Engineer: The target is a response regulator receiver domain-containing protein from Hymenobacteraceae.

Target sequence: MHSYIIDDDHVSVFLTEQALRVEGVPKVTTFLSPEEALDRLKQEIPDKLPDFVLLDLNMPAMSGWELLDKLEPYEEEILNNTRVYILTSSLDHGDSAKSSDYSLVHGFIHKPLDREDVQTILAQIEDNKQSL

Starting minibinder sequence: MDEEESRRLRRSLYRQYYELIRYARRRGMSREEQRRLLIDFLRHVAAHNRSRLFRRRVRRFSREILADFDRVRGQ

Structure prediction before any mutation:
């Protein structure tokens, strides 16, 4: 099980990583730069992609929405391997609705990431793998 | 890293330290739990850059931040 965290905030990344590790996620890769995360995802297609990505929306250099837009050309290659979960502090009701426009997005979660959120994600990933 | 970058790093770390402690207090964490969380967080920040100079400066500012946390009388 391998997760990416894409969030420019150290406190958020730290708390999110702790939540994942407590629930037994053995490999967590963090990106404070959405540009670095985008480059890595494109580089890792299709064989080395993470199982899931926790993606913040409000990043000043490149928003989570902009990152999703830039992943669109690679969507078919990613969908079979990687699920994106938006994890954000945003209270904008439009953000949840907008997330449904993105096939890569499998969930929308408000910070902080809690134990039940992680357990739900892991169950969904394991169910997907059972169709092996 | 010049002196201006160092000052920006220090200000950023103090802002993050205050944010983390606010989070911990809202969760009802004890002062000892807050301190442990703060230590773990500061180690996390130091680990997220390969620059030896960056890590050295974070460790220095970490000592300042921990001293500031320990200085508060009303525990």
């Amino acid at each position: 099980m391998h997760s990416y965290i894409i969030d420019d905030d150290h406190v958020s990344v730290f708390l999110t990583e702790q939540a994942l590790r407590v629930e037994g996620v053995p490999k967590v890769t963090t990106f404070l730069s959405p540009e670095e995360a985008l480059d890595r995802l494109k580089q890792e297609i299709p064989d080395k992609l993470p199982d899931f990505v926790l993606l913040d929306l409000n990043m000043p250099a490149m928003s989570g929405w902009e990152l999703l837009d830039k992943l669109e050309p690679y969507e078919e290659e990613i969908l079979n391997n990687t699920r994106v979960y938006i994890l954000t502090s945003s209270l904008d009701h439009g953000d949840s609705a907008k997330s449904s426009d993105y096939s890569l997005v499998h969930g929308f979660i408000h910070k902080p990431l809690d134990r039940e959120d992680v357990q739900t994600i892991l169950a969904q990933i394991e169910d997907n793998k059972q169709s092996l | 890293m010049d002196e201006e970058e160092s000052r920006r790093l220090r200000r950023s770390l103090y802002r993050q330290y205050y944010e983390l402690i606010r989070y911990a207090r809202r969760r009802g964490m004890s002062r000892e739990e807050q301190r442990r969380l703060l230590i773990d967080f500061l180690r996390h920040v130091a680990a997220h850059n390969r620059s030896r100079l960056f890590r050295r400066r974070v460790r220095r500012f970490s000592r300042e931040i921990l001293a500031d946390f320990d200085r508060v009388r009303g525990q």

Analyst: All the structures and outcomes here are computed rather than measured, so real binding may differ.

Engineer: Is the binder mutation Gln16→Leu neutral for predicted binding?

Analyst: No, it's detrimental. Gln16, in helix 1, rests against the target's Val11. Leucine might seem a good partner for valine, yet the variant has no reliable bound pose, which hints that the polar amide matters. The starting design remains our template, the best so far.

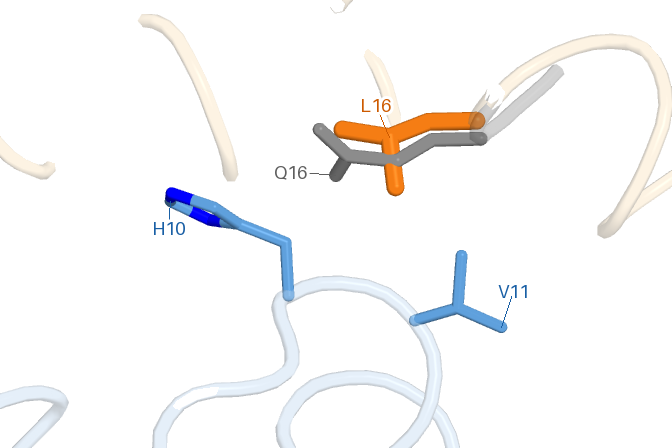
Gln16→Leu near target His10 and Val11, with the old side chain gray, the new one orange and target residues blue. In every panel, a dashed line is a polar contact in that particular model; the description keeps to bonds found in a majority of the models.

Engineer: Compare Phe41→Trp with the template: which is predicted to bind more tightly?

Analyst: The template. Phe41, in helix 2, nestles among the target's His10, Val11 and Phe14. With tryptophan the binder can't be placed with confidence, perhaps because the larger ring doesn't fit there.

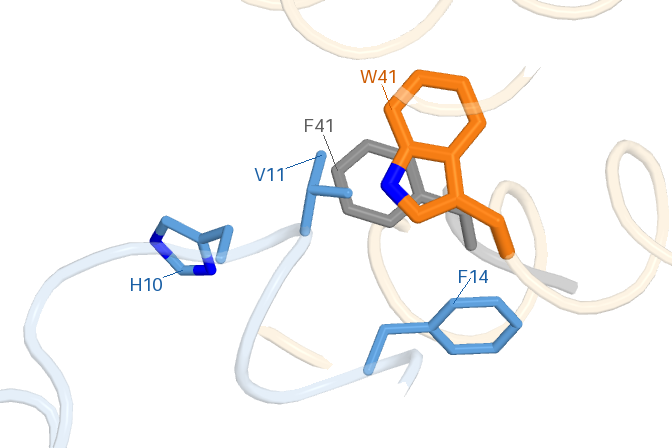
Phe41→Trp beside target His10, Val11 and Phe14.

Engineer: Is Phe41→Asn expected to bind worse than the template?

Analyst: Yes, worse. A small polar amide replaces the ring that meets target His10, Val11 and Phe14, and no clear binding mode emerges. Asparagine probably can't cover that largely nonpolar surface.

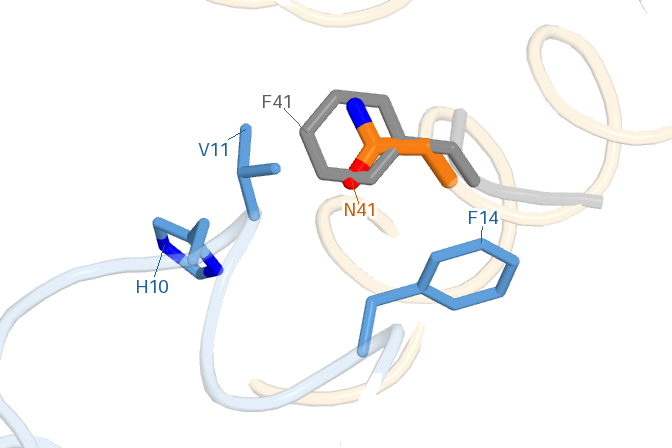
Phe41→Asn laid onto the earlier design's pose, with target His10, Val11 and Phe14.

Engineer: Is His44→Phe a neutral change?

Analyst: No, it's predicted to be beneficial. His44, in helix 2, touches only the target's Phe14, whereas phenylalanine also reaches His10 and Val13. A more hydrophobic ring seems to suit this face of the target helix. Phe44 joins the template.

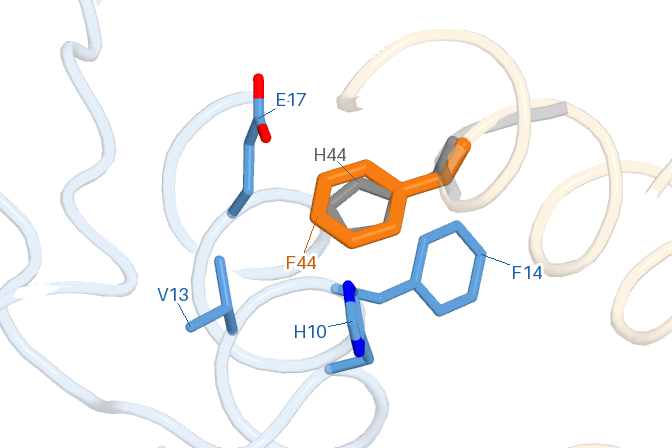
His44→Phe with target His10, Val13, Phe14 and Glu17.

Engineer: Which binds more tightly in the predictions, Gln34→Ala with Phe41→Leu, or the template?

Analyst: The template, by far. Gln34, in helix 2, has no stable target contact, while Phe41 meets target His10, Val11 and Phe14. The variant's placement is uncertain. Losing the ring is the likelier cause, but the two mutations aren't separated.

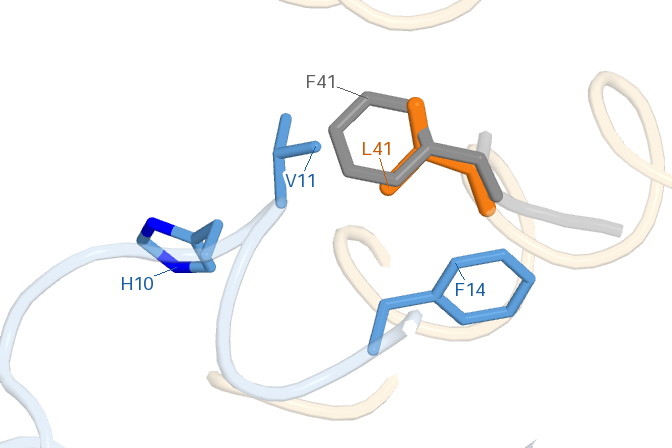
Phe41→Leu near target His10, Val11 and Phe14.

Engineer: Is Leu37→Phe worse at binding than the template?

Analyst: No, they're predicted to be comparable. This helix 2 position keeps its contact with target Phe14 and adds Leu15, but the binder's Leu20 loses its own contact with Leu15. The exchange may cancel out, and the template keeps Leu37.

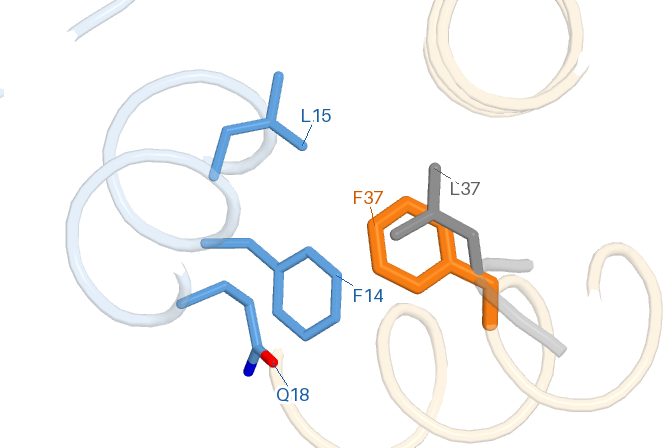
Leu37→Phe beside target Phe14, Leu15 and Gln18.

Engineer: Is Phe44→Gln neutral as far as modelled binding goes?

Analyst: No, it's detrimental. Without the ring lying across target His10, Val13 and Phe14, the binder finds no convincing pose. That supports the idea that position 44 contributes through nonpolar packing.

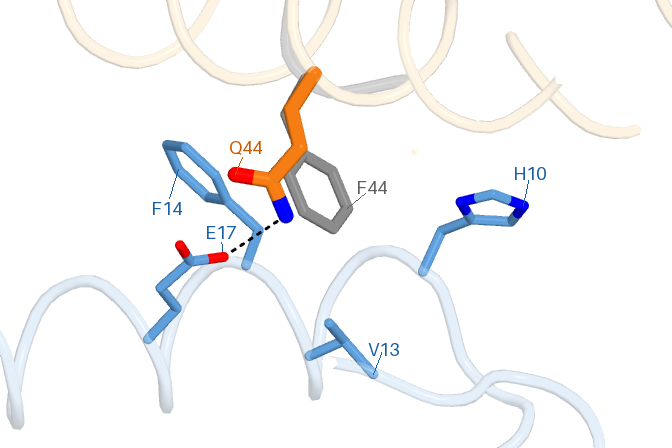
Phe44→Gln with target His10, Val13, Phe14 and Glu17.

Engineer: Compare Glu19→Arg with the template: which is expected to bind more tightly?

Analyst: The variant. Glu19, in helix 1, puts a negative charge near the target's Asp9. Arginine forms a salt bridge with that aspartate and still leans on target Val11, so a likely repulsion becomes an attraction. Arg19 is carried forward.

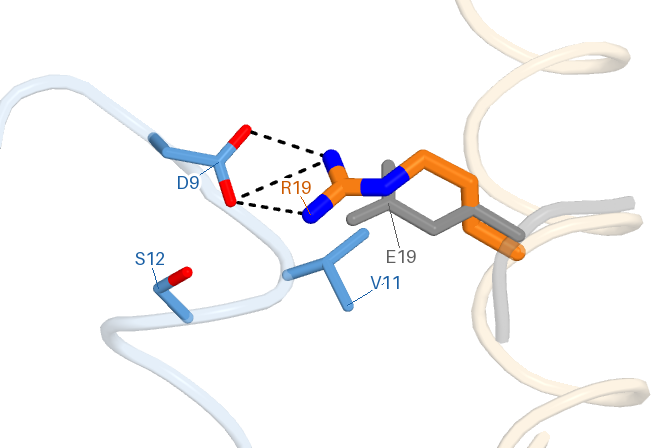
Glu19→Arg near target Asp9, Val11 and Ser12.

Engineer: Is Gln16→Ile predicted to bind worse than this template?

Analyst: Yes, far worse. Glutamine sits against target Val11, and isoleucine, like leucine, leaves the pose unresolved. Both lack a polar tip, and isoleucine's branching next to the backbone may also sit poorly in the helix.

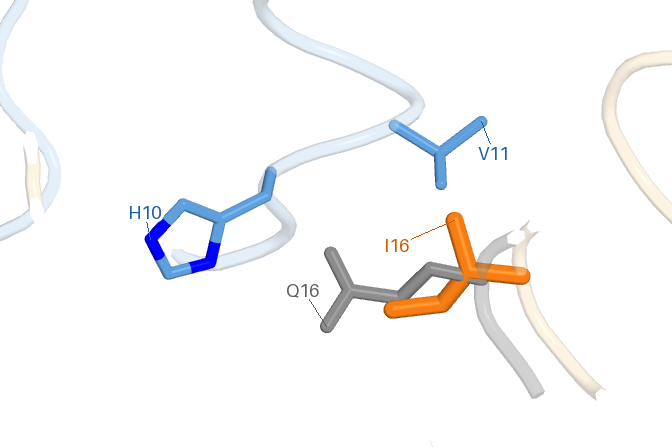
Gln16→Ile beside target His10 and Val11.

Engineer: Is Ser51→Thr a neutral change?

Analyst: Yes, neutral in the prediction. Neither side chain makes lasting contact with the target from this binder loop, so Ser51 stays.

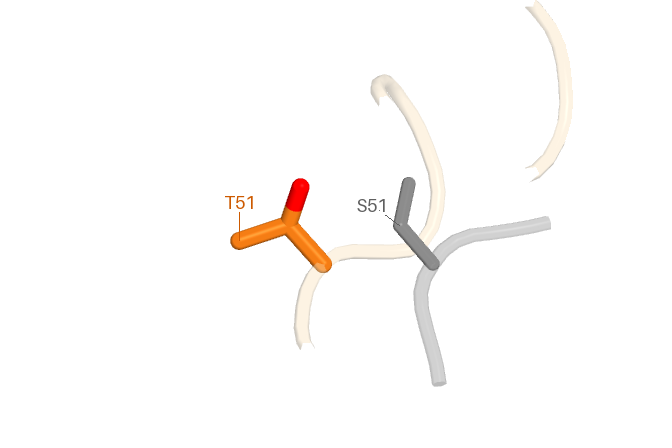
Ser51→Thr, with no target residue close enough to be drawn.

Engineer: Which is modelled to bind more tightly, Gln16→Glu with Leu37→Phe, or the template?

Analyst: The variant. Glu16 keeps the contact with target Val11 and adds packing and a hydrogen bond to His10, despite lying near the like-charged Asp9. Phe37 reaches beyond target Phe14 to Leu15 and Gln18, while binder Leu20 again loses Leu15. Phe37 alone is neutral on an earlier template, which points toward Glu16 without isolating it. Both enter the template.

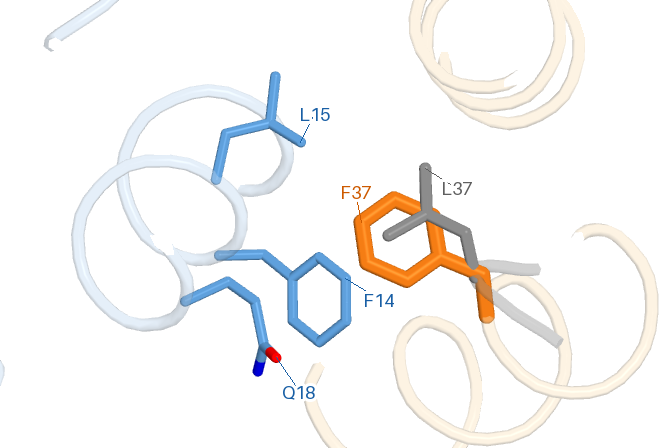
Leu37→Phe with target Phe14, Leu15 and Gln18.

Engineer: Is Arg19→Lys with Phe41→Asp expected to bind worse?

Analyst: Yes, much worse, with no dependable pose. Lysine retains the positive charge that pairs with target Asp9, but aspartate puts a charge where a ring meets target His10, Val11 and Phe14. Burying a carboxylate is costly, so I suspect Asp41, though either mutation could contribute.

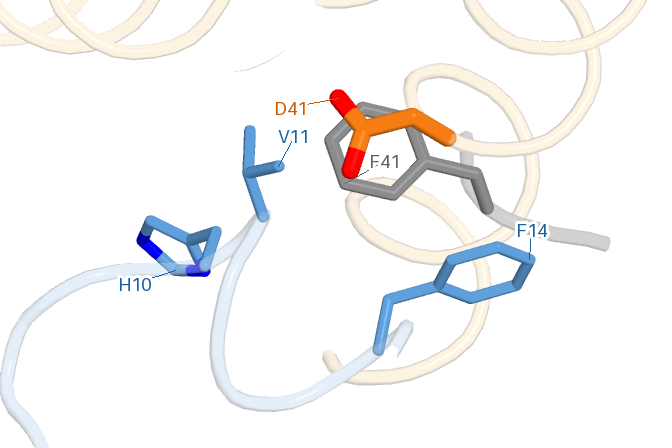
Phe41→Asp near target His10, Val11 and Phe14.

Engineer: Is Tyr23→Leu neutral for predicted binding?

Analyst: No, it's detrimental. Both side chains reach from helix 1 to the target's Leu15, so the contacts don't explain the loss. Tyr23 stays.

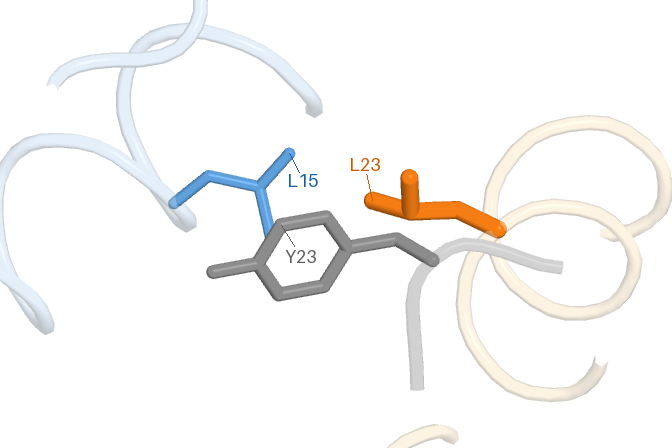
Tyr23→Leu beside target Leu15.

Engineer: Compare Phe44→Trp plus Val45→Gln with the template: which has the tighter computed binding?

Analyst: The template. Trp44 still covers target His10, Val13 and Phe14, and adds a hydrogen bond to Glu17. Its helix 2 neighbour Gln45 stays against target His10 and hydrogen-bonds to it. However, binder His48 loses contact with target Leu32. That loss, or the cost of taking polar groups out of water, may outweigh the new bonds.

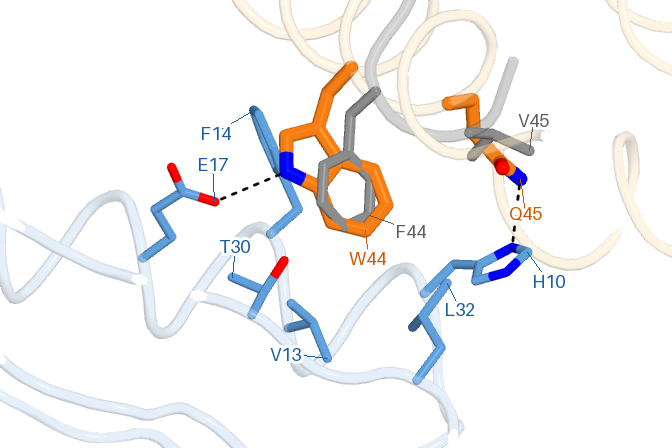
Phe44→Trp and Val45→Gln with target His10, Val13, Phe14, Glu17, Thr30 and Leu32.

Engineer: Is Glu16→Ser with Arg63→Ala worse at binding than the template?

Analyst: Yes, it's predicted to be worse. Serine only grazes target Val11 and gives up the packing and hydrogen bond with His10, probably because it's too short. Position 63, in helix 3, has no persistent target contact either way, though an indirect effect is possible.

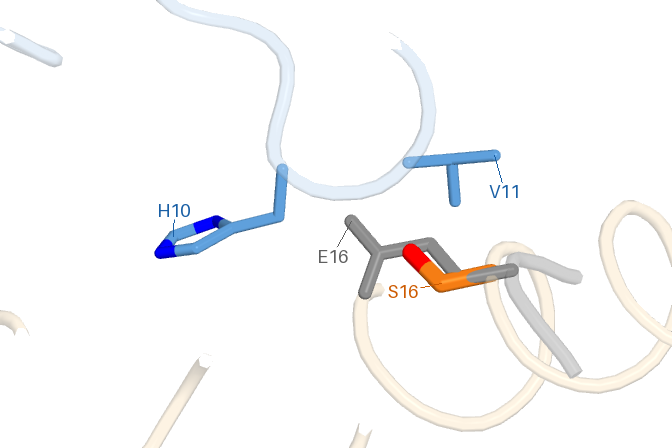
Glu16→Ser near target His10 and Val11.

Engineer: Are Asn49→Gln and Gly74→Pro neutral together?

Analyst: No, they're predicted to be beneficial. Both lie in binder loops, where neither original residue steadily engages the target. Gln49 just brushes target His10 and Pro74 gains no stable contact, so the interface offers little explanation. Both are carried forward.

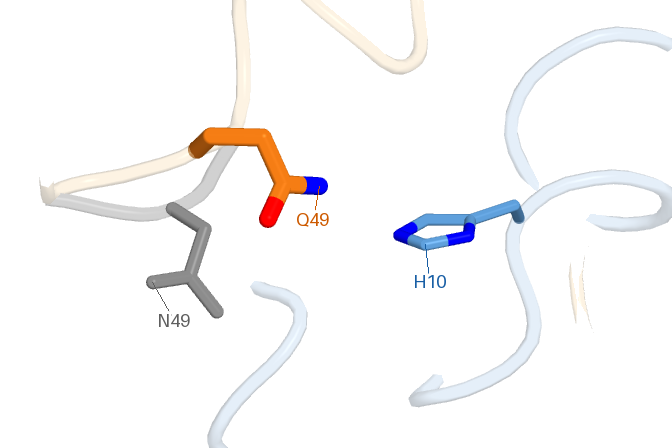
Asn49→Gln beside target His10.

Engineer: Which is expected to bind more tightly, Phe37→Leu with Arg50→Lys, or the template?

Analyst: Neither; they look equivalent. Leu37 keeps target Phe14 but lets go of Leu15, which binder Leu20 picks up. In the loop, the template's Arg50 forms a salt bridge with target Glu36 that Lys50 lacks here, suggesting the bridge is dispensable. The template is unchanged.

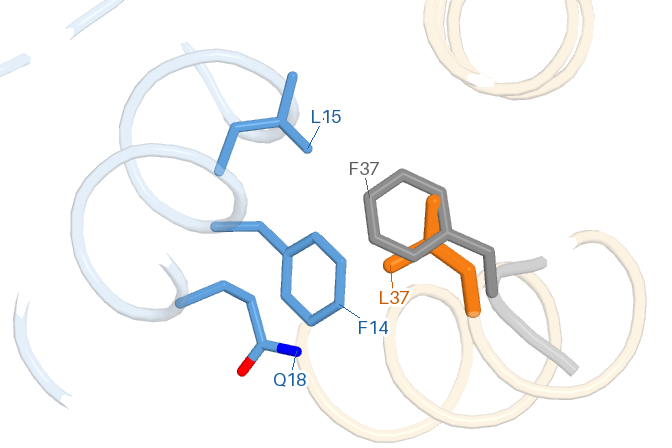
Phe37→Leu with target Phe14, Leu15 and Gln18.

Engineer: Is Ser12→Gly with Arg50→Lys predicted to bind worse?

Analyst: No, it's comparable to the template. The binder's position 12, in helix 1, has no regular target contact before or after, and this time Lys50 preserves the salt bridge to target Glu36. Neither mutation is kept.

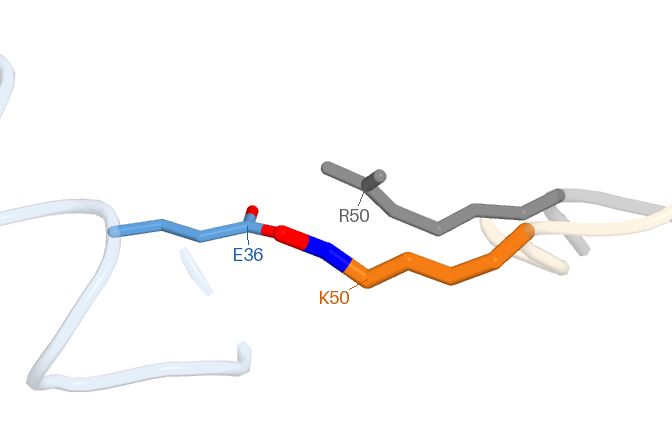
Arg50→Lys near target Glu36.

Engineer: Is Glu16→Val with Arg50→Pro neutral for modelled binding?

Analyst: No, it's strongly detrimental, and the binder has no trustworthy placement. Valine can't make Glu16's hydrogen bond to target His10, and proline can't make Arg50's salt bridge to target Glu36. Either might also strain the backbone, so their shares of the loss are unclear.

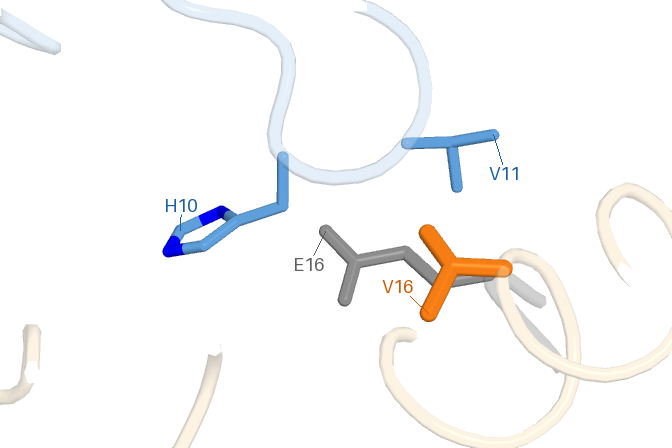
Glu16→Val beside target His10 and Val11.

Engineer: Which design comes out best overall?

Analyst: The one carrying Gln16→Glu, Glu19→Arg, Leu37→Phe, His44→Phe, Asn49→Gln and Gly74→Pro. It's predicted to bind far better than the starting design, and its interface is modelled with confidence.

Its sequence is: MDEEESRRLRRSLYREYYRLIRYARRRGMSREEQRRFLIDFLRFVAAHQRSRLFRRRVRRFSREILADFDRVRPQ

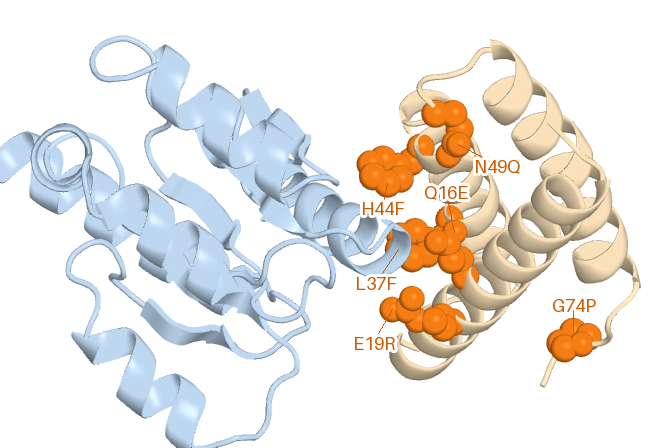
The whole final complex, with the target pale blue, the binder pale orange and side chains that differ from the start as orange spheres.

Engineer: What does this target want from a binder?

Analyst: The predictions favor aromatic cover for the target helix bearing His10, Val11, Val13, Phe14 and Leu15. On the binder, that means phenylalanine at 41, where both larger and smaller replacements fare worse, phenylalanine at 44, and tyrosine over leucine at 23. Leu20, Asp40 and Val45 complete the packing, and position 37 accepts leucine or phenylalanine.

Around that patch they favor matched polar groups: arginine at 19 facing target Asp9, and a long polar side chain at 16, where glutamate hydrogen-bonds to target His10. Binder His48 hydrogen-bonds to target Thr30 and rests on Leu32, while the salt bridge from Arg50 to target Glu36 appears optional. Gln49 and Pro74 are favored as a pair, for unclear reasons.

The predictions argue against replacing Phe41, putting aliphatic or short side chains at 16, placing an acid at 19, or using glutamine at 44. Extra hydrogen bonds aren't enough in themselves, since Trp44 with Gln45 adds them and still weakens predicted binding.